# Tuning a nanobody against a ferritin-like domain

The target is a ferritin-like domain-containing protein from Alphaproteobacteria, and the sequence used here may be just one domain of it. The site is a largely helical surface, rich in acidic residues, with a loop glycine and an arginine toward either end. The binder is a 118-residue nanobody.

Target sequence: MAKASTLKEYPTDLTKAEDHIKAVCERMRDYGKKVREAIDTTDEAGDADTADLFTAASRTADKDLWFMESHLE

Starting nanobody: EVQLVESGGGLVQAGGSLRLSCAASGSILSIHPNRWYRQAPGKQRELVASIRKSGGTTYVDSVKGRFTISRDNAENTLYLQMNSLKPEDTAVYYCWDRDLGDYVVEYWGQGTQVTVSS

Predicted starting complex, target first:
Amino acid sequence: MAKASTLKEYPTDLTKAEDHIKAVCERMRDYGKKVREAIDTTDEAGDADTADLFTAASRTADKDLWFMESHLE
Amino acid sequence: EVQLVESGGGLVQAGGSLRLSCAASGSILSIHPNRWYRQAPGKQRELVASIRKSGGTTYVDSVKGRFTISRDNAENTLYLQMNSLKPEDTAVYYCWDRDLGDYVVEYWGQGTQVTVSS
Repeated sequence: MAKASTLKEYPTDLTKAEDHIKAVCERMRDYGKKVREAIDTTDEAGDADTADLFTAASRTADKDLWFMESHLE
Repeated sequence: EVQLVESGGGLVQAGGSLRLSCAASGSILSIHPNRWYRQAPGKQRELVASIRKSGGTTYVDSVKGRFTISRDNAENTLYLQMNSLKPEDTAVYYCWDRDLGDYVVEYWGQGTQVTVSS
């Protein structure tokens, strides 16, 4: 008994969307890393206001990344 | 549960001194308080002093020369020595830390009241 149709290709639009989501997630991870580095750098330079701005940006990016990653499963 | 616990607040006359302390409680040893904030009634919370890993310090202009932030790394305790206190220093004082592990997490203490009477 063959269930080959359940393992056949999905619509191309769905696969393409997943590839785009993965690319965005990669960029967001890179952004998050750079923002965390900036927090450290600015804090050690004594610029607490700028470090706090990057902290807010980091928290936003983490939430957006979590949301985007939920679409890959 | 991580808790930052401030102590040393109280009522003091203008010109007096207080020393605030802040320690992390619980089992998490990665939390290292390094800033003091304050919030006066009806005002936004403001940064008062910070101390960095390098040992560098920063103060808001209104407390420069009167307040000294310091840290005992062995006891993992943050201090704020407050001298020449003024009524405008009246506020709830909070200690704070930011952990940059996998994500950014901020920790706040519950606050200690400082009241400076004229």

All structures and binding changes here come from a computer model's assessment of predicted interfaces, and none is measured. Residues are numbered sequentially along each chain, without an antibody numbering scheme. Each variant is built on, and compared with, the best design so far.

## 1. Serine in place of Thr58

The binder's Thr58, in CDR2, only grazes the target's Gly46. This variant is predicted to preserve affinity, and the starting design stays. Ser58 has no lasting contact, which suggests that threonine's extra methyl group contributes little.

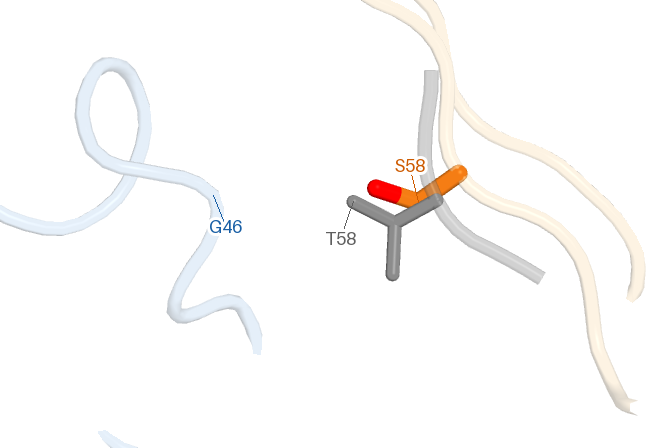
Serine in place of Thr58 near Gly46, with the old side chain gray, the new one orange and target residues blue. These views use one predicted model apiece and draw its polar contacts as dashes; the text follows the consensus of the predictions, so the two can differ.

## 2. Tyrosine in place of Arg35

Arg35, in the binder's CDR1, forms salt bridges with the target's Asp43 and Asp52. Tyrosine is predicted to hinder binding and is dropped. The model cannot place this variant reliably, plausibly because a neutral ring leaves the acidic pair without one of its positive partners.

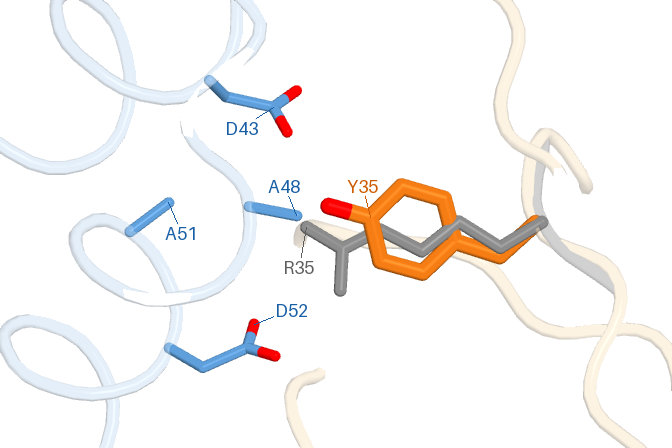
Tyrosine in place of Arg35, laid onto the earlier pose beside target Asp43 and Asp52.

## 3. Lysine in place of Arg35

Lysine keeps the positive charge that the binder's Arg35 presents to target Asp43 and Asp52. The variant shows poorer predicted binding, so arginine stays. Again no dependable pose emerges. Charge alone seems insufficient: arginine's broad guanidinium group can span neighboring carboxylates more readily than lysine's compact amine.

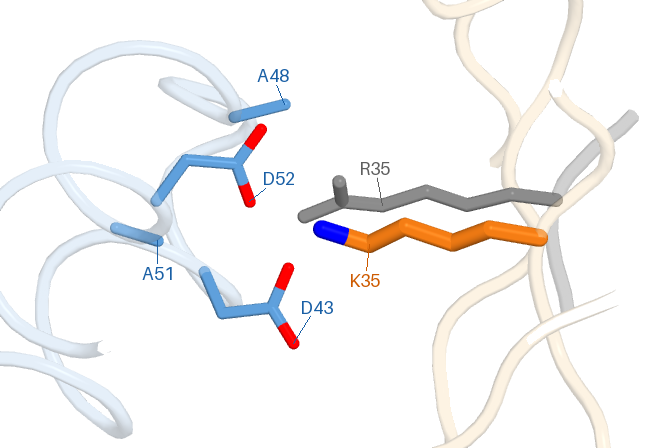
Lysine in place of Arg35, with target Asp43 and Asp52.

## 4. Lysine in place of Ile31

The binder's Ile31, in CDR1, has no persistent contact with the target. Lysine leaves modelled affinity about the same and is not kept. It finds no partner either, so its charge probably goes unused. Elsewhere, binder Pro33 settles against target Asp43, binder Val104 trades target Arg36 for Thr55, and binder Arg98 stops packing against that threonine.

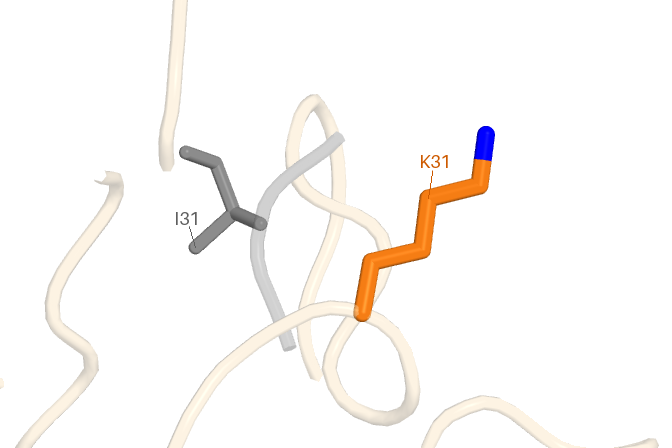
Lysine in place of Ile31, with the old binder laid onto the new pose and no target residue close enough to draw.

## 5. Tyrosine in place of Lys53

Lys53, in the binder's CDR2, makes a backbone hydrogen bond to the target's Glu44. Tyrosine loosens the predicted hold and is set aside. The model settles on no clear arrangement. Tyrosine has the same backbone, so the likelier problem is added bulk or the loss of positive charge near target Asp40 and Glu44.

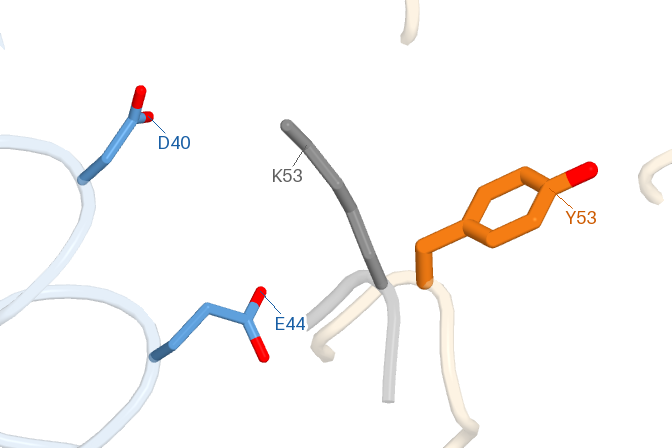
Tyrosine in place of Lys53, laid onto the earlier pose beside target Asp40 and Glu44.

## 6. Tyrosine in place of Arg52

The binder's Arg52, also in CDR2, lies against target Asp43, Glu44 and Gly46. With tyrosine, the modelled complex seems more loosely bound, and the substitution is discarded. Its pose is uncertain, but a rigid ring may fit poorly where the target's helix runs into a loop.

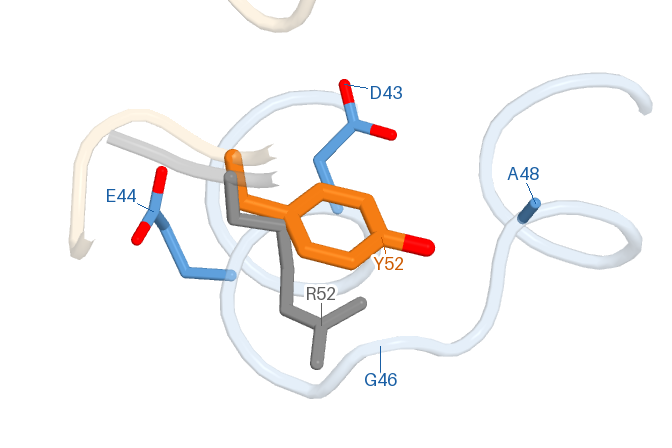
Tyrosine in place of Arg52, with target Asp43, Glu44 and Gly46.

## 7. Serine in place of Arg52

Serine is far smaller than the binder's Arg52, which rests on target Asp43, Glu44 and Gly46 without forming a salt bridge. This variant is predicted to enhance affinity and becomes the best design so far. Ser52 packs against target Glu44 and hydrogen-bonds to it, while binder Arg35 gains contact with target Ala48. Taken with the tyrosine result, this suggests that a small, well-placed hydrogen-bond donor suits the spot better than bulk or charge.

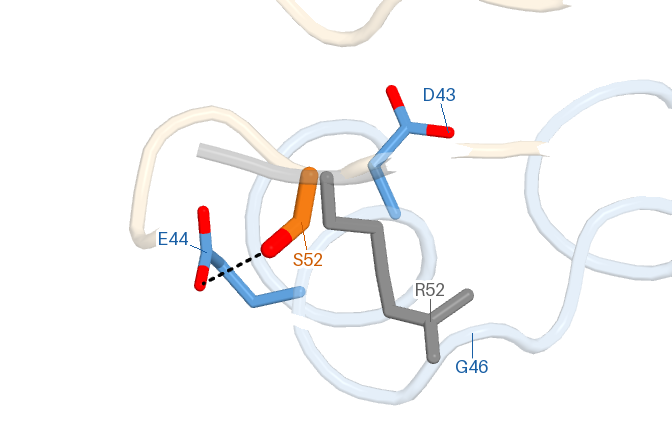
Serine in place of Arg52, with target Asp43, Glu44 and Gly46.

## 8. Tryptophan in place of Gly101

Gly101, in the binder's CDR3, hydrogen-bonds through its backbone to the target's Arg36. Tryptophan severely hinders predicted binding, so glycine remains. No convincing pose is found. The large ring may crowd the interface, or the loop may need a backbone shape that glycine adopts most easily.

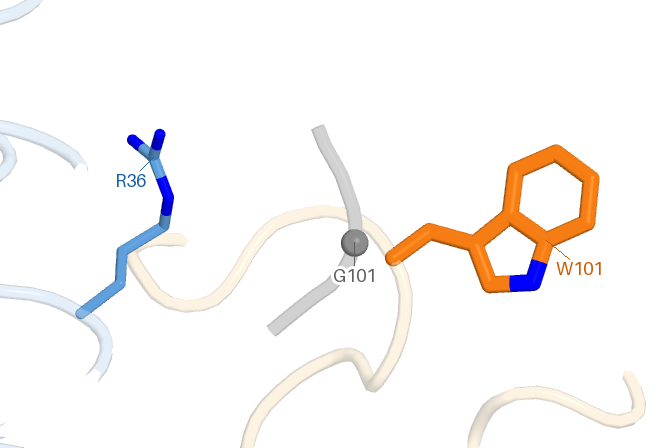
Tryptophan in place of Gly101, with target Arg36.

## 9. Isoleucine in place of Tyr103

Tyr103, in the binder's CDR3, leans on the target's Asp62. The isoleucine variant shows essentially unchanged predicted binding and is not adopted. Ile103 only brushes target Arg36. Binder Val104 gains contact with target Arg59, while binder Glu106 loses its salt bridge to that arginine and binder Arg98 leaves target Ile39. This part of CDR3 seems able to rearrange at little cost.

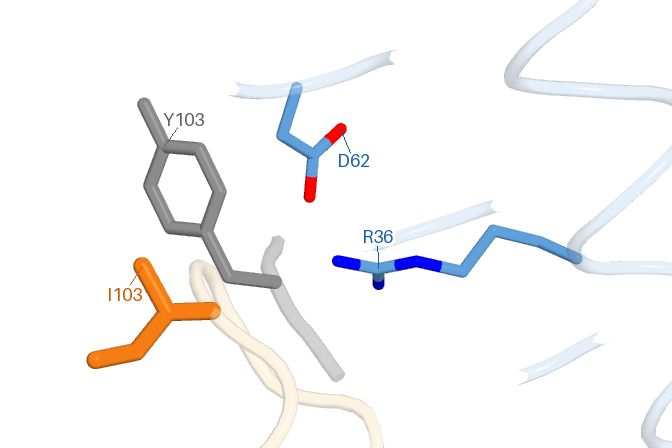
Isoleucine in place of Tyr103, with target Arg36 and Asp62.

## 10. Aspartate in place of Glu106

Glu106, in the binder's CDR3, packs against target Arg59 and forms a salt bridge with it, but also sits near the like-charged target Asp52. Aspartate raises computed affinity, making this the best design so far.

Asp106 merely skims target Thr55. Binder Val104 now packs against target Ile39 and Thr55, although binder Lys53 and Ser54 lose their backbone hydrogen bonds to target Glu44. Shortening the acid probably eases repulsion from Asp52, and the new packing may also help.

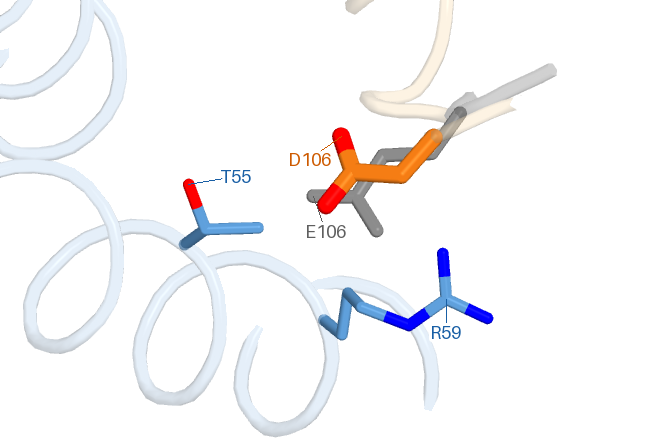
Aspartate in place of Glu106, with target Thr55 and Arg59.

## 11. Tyrosine in place of Thr58

The binder's Thr58 now rests against target Gly46. Tyrosine leaves the predicted hold about as it was, so threonine stays. Tyr58 hydrogen-bonds to the backbone of target Glu44 and lies over Ala45 and Gly46. These added contacts do not explain the flat result, though they may be too exposed to matter.

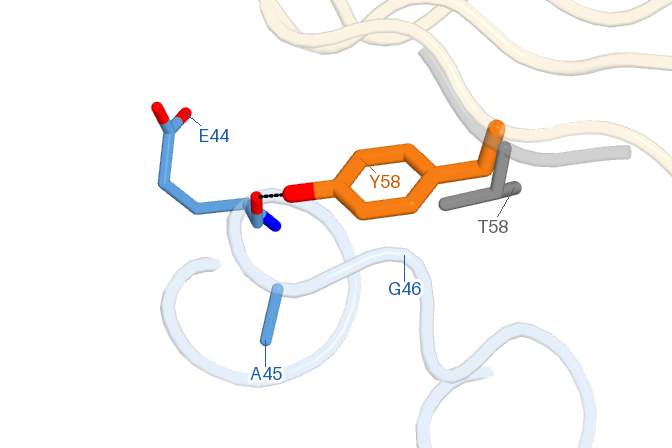
Tyrosine in place of Thr58, with target Glu44, Ala45 and Gly46.

## 12. Histidine in place of Pro33

Pro33, in the binder's CDR1, sits against the target's Asp43. With histidine, the modelled complex seems more tightly bound, and this becomes the best design so far. His33 keeps that contact, extends to target Glu44 and hydrogen-bonds to target Asp40. Its polar ring probably suits this acidic patch because it can both pack and donate a hydrogen bond, whereas proline only packs.

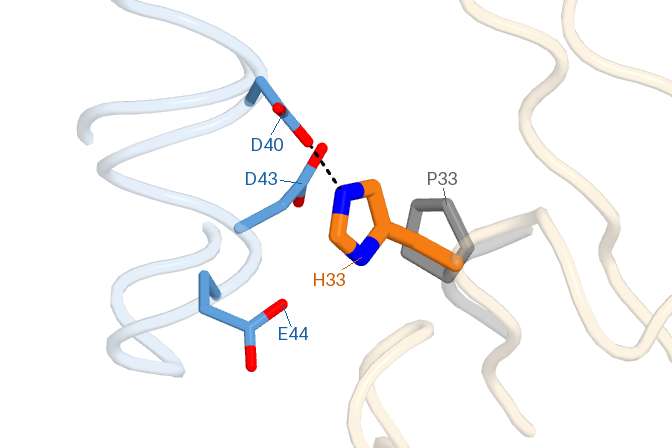
Histidine in place of Pro33, with target Asp40, Asp43 and Glu44.

## 13. Valine in place of His33

The binder's His33 hydrogen-bonds to target Asp40 and touches Asp43 and Glu44. Valine is predicted to lower affinity sharply, so histidine is retained. Val33 reaches only Asp43. Binder Val104 picks up target Arg36, but binder Arg98 loses target Ile39. Like proline, valine has no side-chain donor, supporting the idea that histidine's polarity and reach matter.

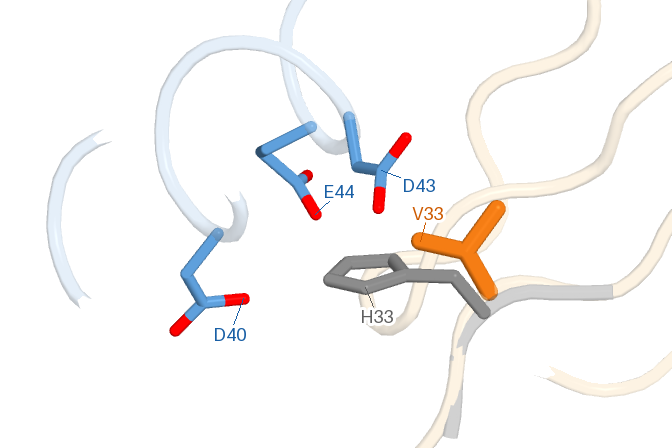
Valine in place of His33, with target Asp40, Asp43 and Glu44.

## 14. Tyrosine in place of Thr58, alongside His33

The binder's Thr58 still touches target Gly46 in the design carrying His33. Tyrosine is predicted to be roughly neutral for binding and is not carried forward. It again hydrogen-bonds to the backbone of target Glu44, and now packs against that residue as well as Ala45 and Gly46. With serine also neutral, this position appears tolerant of size.

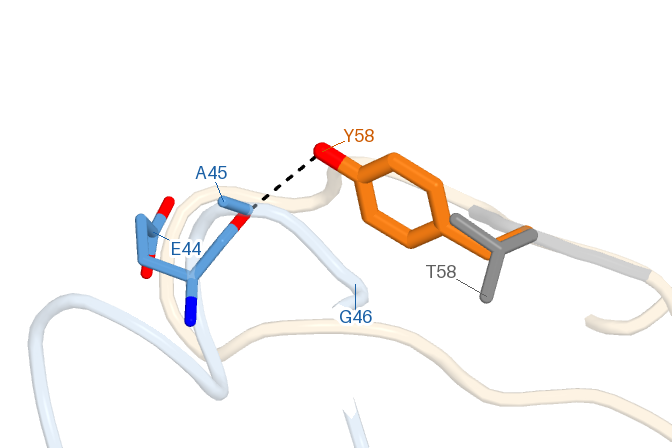
Tyrosine in place of Thr58 in the His33 design, with target Glu44, Ala45 and Gly46.

## 15. Leucine in place of Tyr103

The binder's Tyr103 continues to rest on target Asp62. The leucine variant shows much the same predicted binding, and tyrosine stays. Leu103 keeps the contact. As with isoleucine, neither the aromatic ring nor its hydroxyl seems necessary.

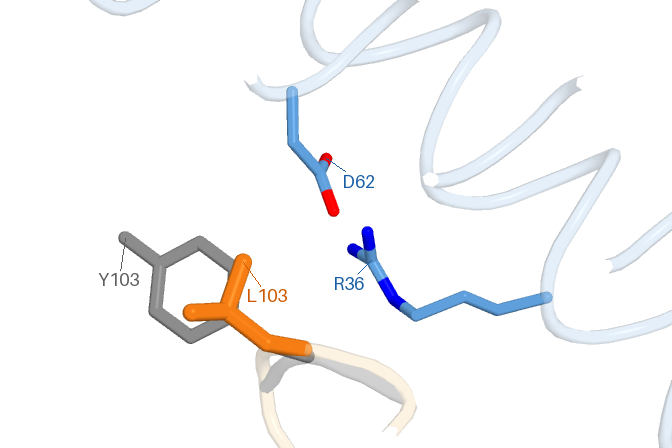
Leucine in place of Tyr103, with target Arg36 and Asp62.

## 16. Leucine in place of Arg35

The binder's Arg35 pairs with target Asp43 and Asp52 and now also touches Ala48. Leucine greatly lowers computed affinity and is rejected. The model offers no trustworthy pose. A nonpolar side chain might suit the alanine but cannot satisfy the carboxylates, and all three replacements point to a need for arginine's combination of charge and shape.

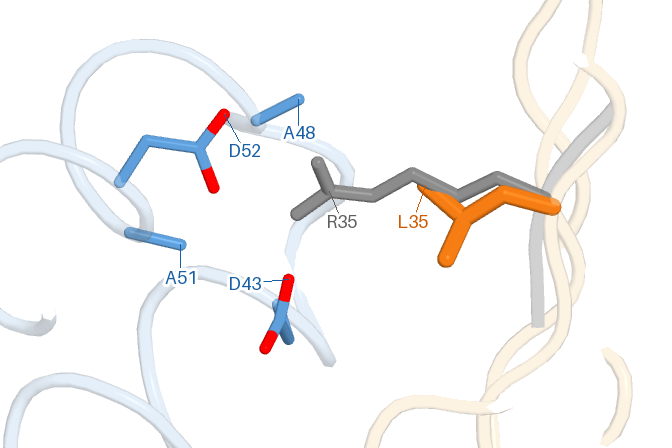
Leucine in place of Arg35, laid onto the earlier pose beside target Asp43, Ala48 and Asp52.

## 17. Alanine in place of Val105

Val105, in the binder's CDR3, makes only glancing contact with target Arg59. Alanine leaves the predicted hold roughly as it was and is not kept. Ala105 has no regular partner, suggesting that the valine adds little to the interface.

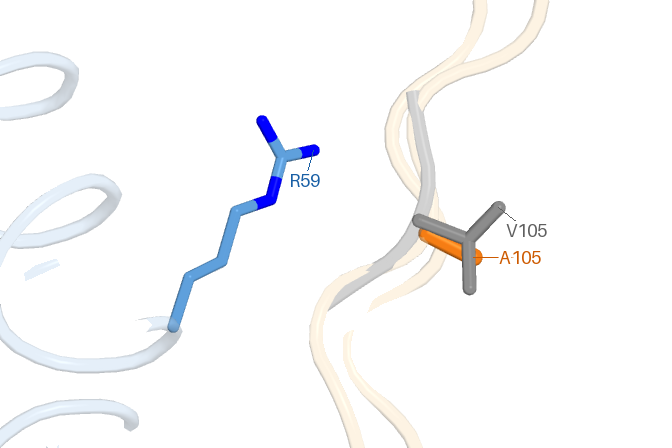
Alanine in place of Val105, with target Arg59.

## 18. Phenylalanine in place of Asp102

Asp102, in the binder's CDR3, makes a backbone hydrogen bond to target Arg36. With phenylalanine, the modelled complex seems about as tightly bound, so aspartate remains. Phe102 scarcely reaches the arginine, which suggests that both the hydrogen bond and the acidic side chain are dispensable.

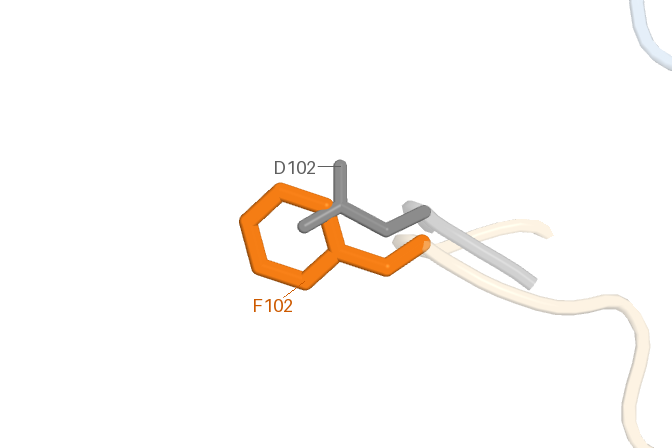
Phenylalanine in place of Asp102, with no target residue close enough to draw.

## The resulting design

The best design overall is variant 12, with serine in place of Arg52, aspartate in place of Glu106 and histidine in place of Pro33. It is predicted to bind far better than the starting nanobody, with moderate confidence in the modelled interface.

Final nanobody: EVQLVESGGGLVQAGGSLRLSCAASGSILSIHHNRWYRQAPGKQRELVASISKSGGTTYVDSVKGRFTISRDNAENTLYLQMNSLKPEDTAVYYCWDRDLGDYVVDYWGQGTQVTVSS

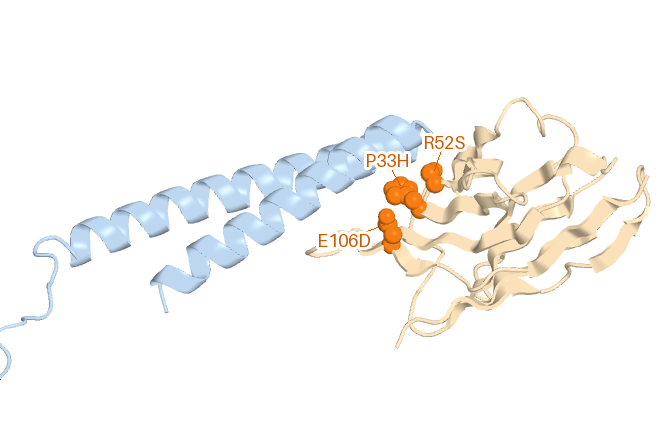
The final complex, with the target pale blue, the binder pale orange and the substituted side chains as orange spheres.

## What this target wants

The predictions favor arginine at binder position 35, facing target Asp43 and Asp52. Binder Arg98 forms salt bridges with the same pair, while binder Leu100 and Val104 cover target Ile39, although these three positions were never varied.

Around target Asp40 and Glu44, the model prefers hydrogen-bond donors of the right size: histidine at binder position 33 and serine at 52. Lysine is favored over tyrosine at binder position 53, and it pairs with Asp40 in the final model. At binder position 106, the shorter acid is preferred, and it ultimately forms a salt bridge with target Arg59.

Binder positions 31, 58, 102, 103 and 105 tolerate the substitutions tried, without a predicted gain. The predictions argue against replacing the binder's Arg35, putting a small nonpolar residue at 33, crowding target Asp52 with another acid, or introducing bulky aromatics at binder positions 52, 53 and 101.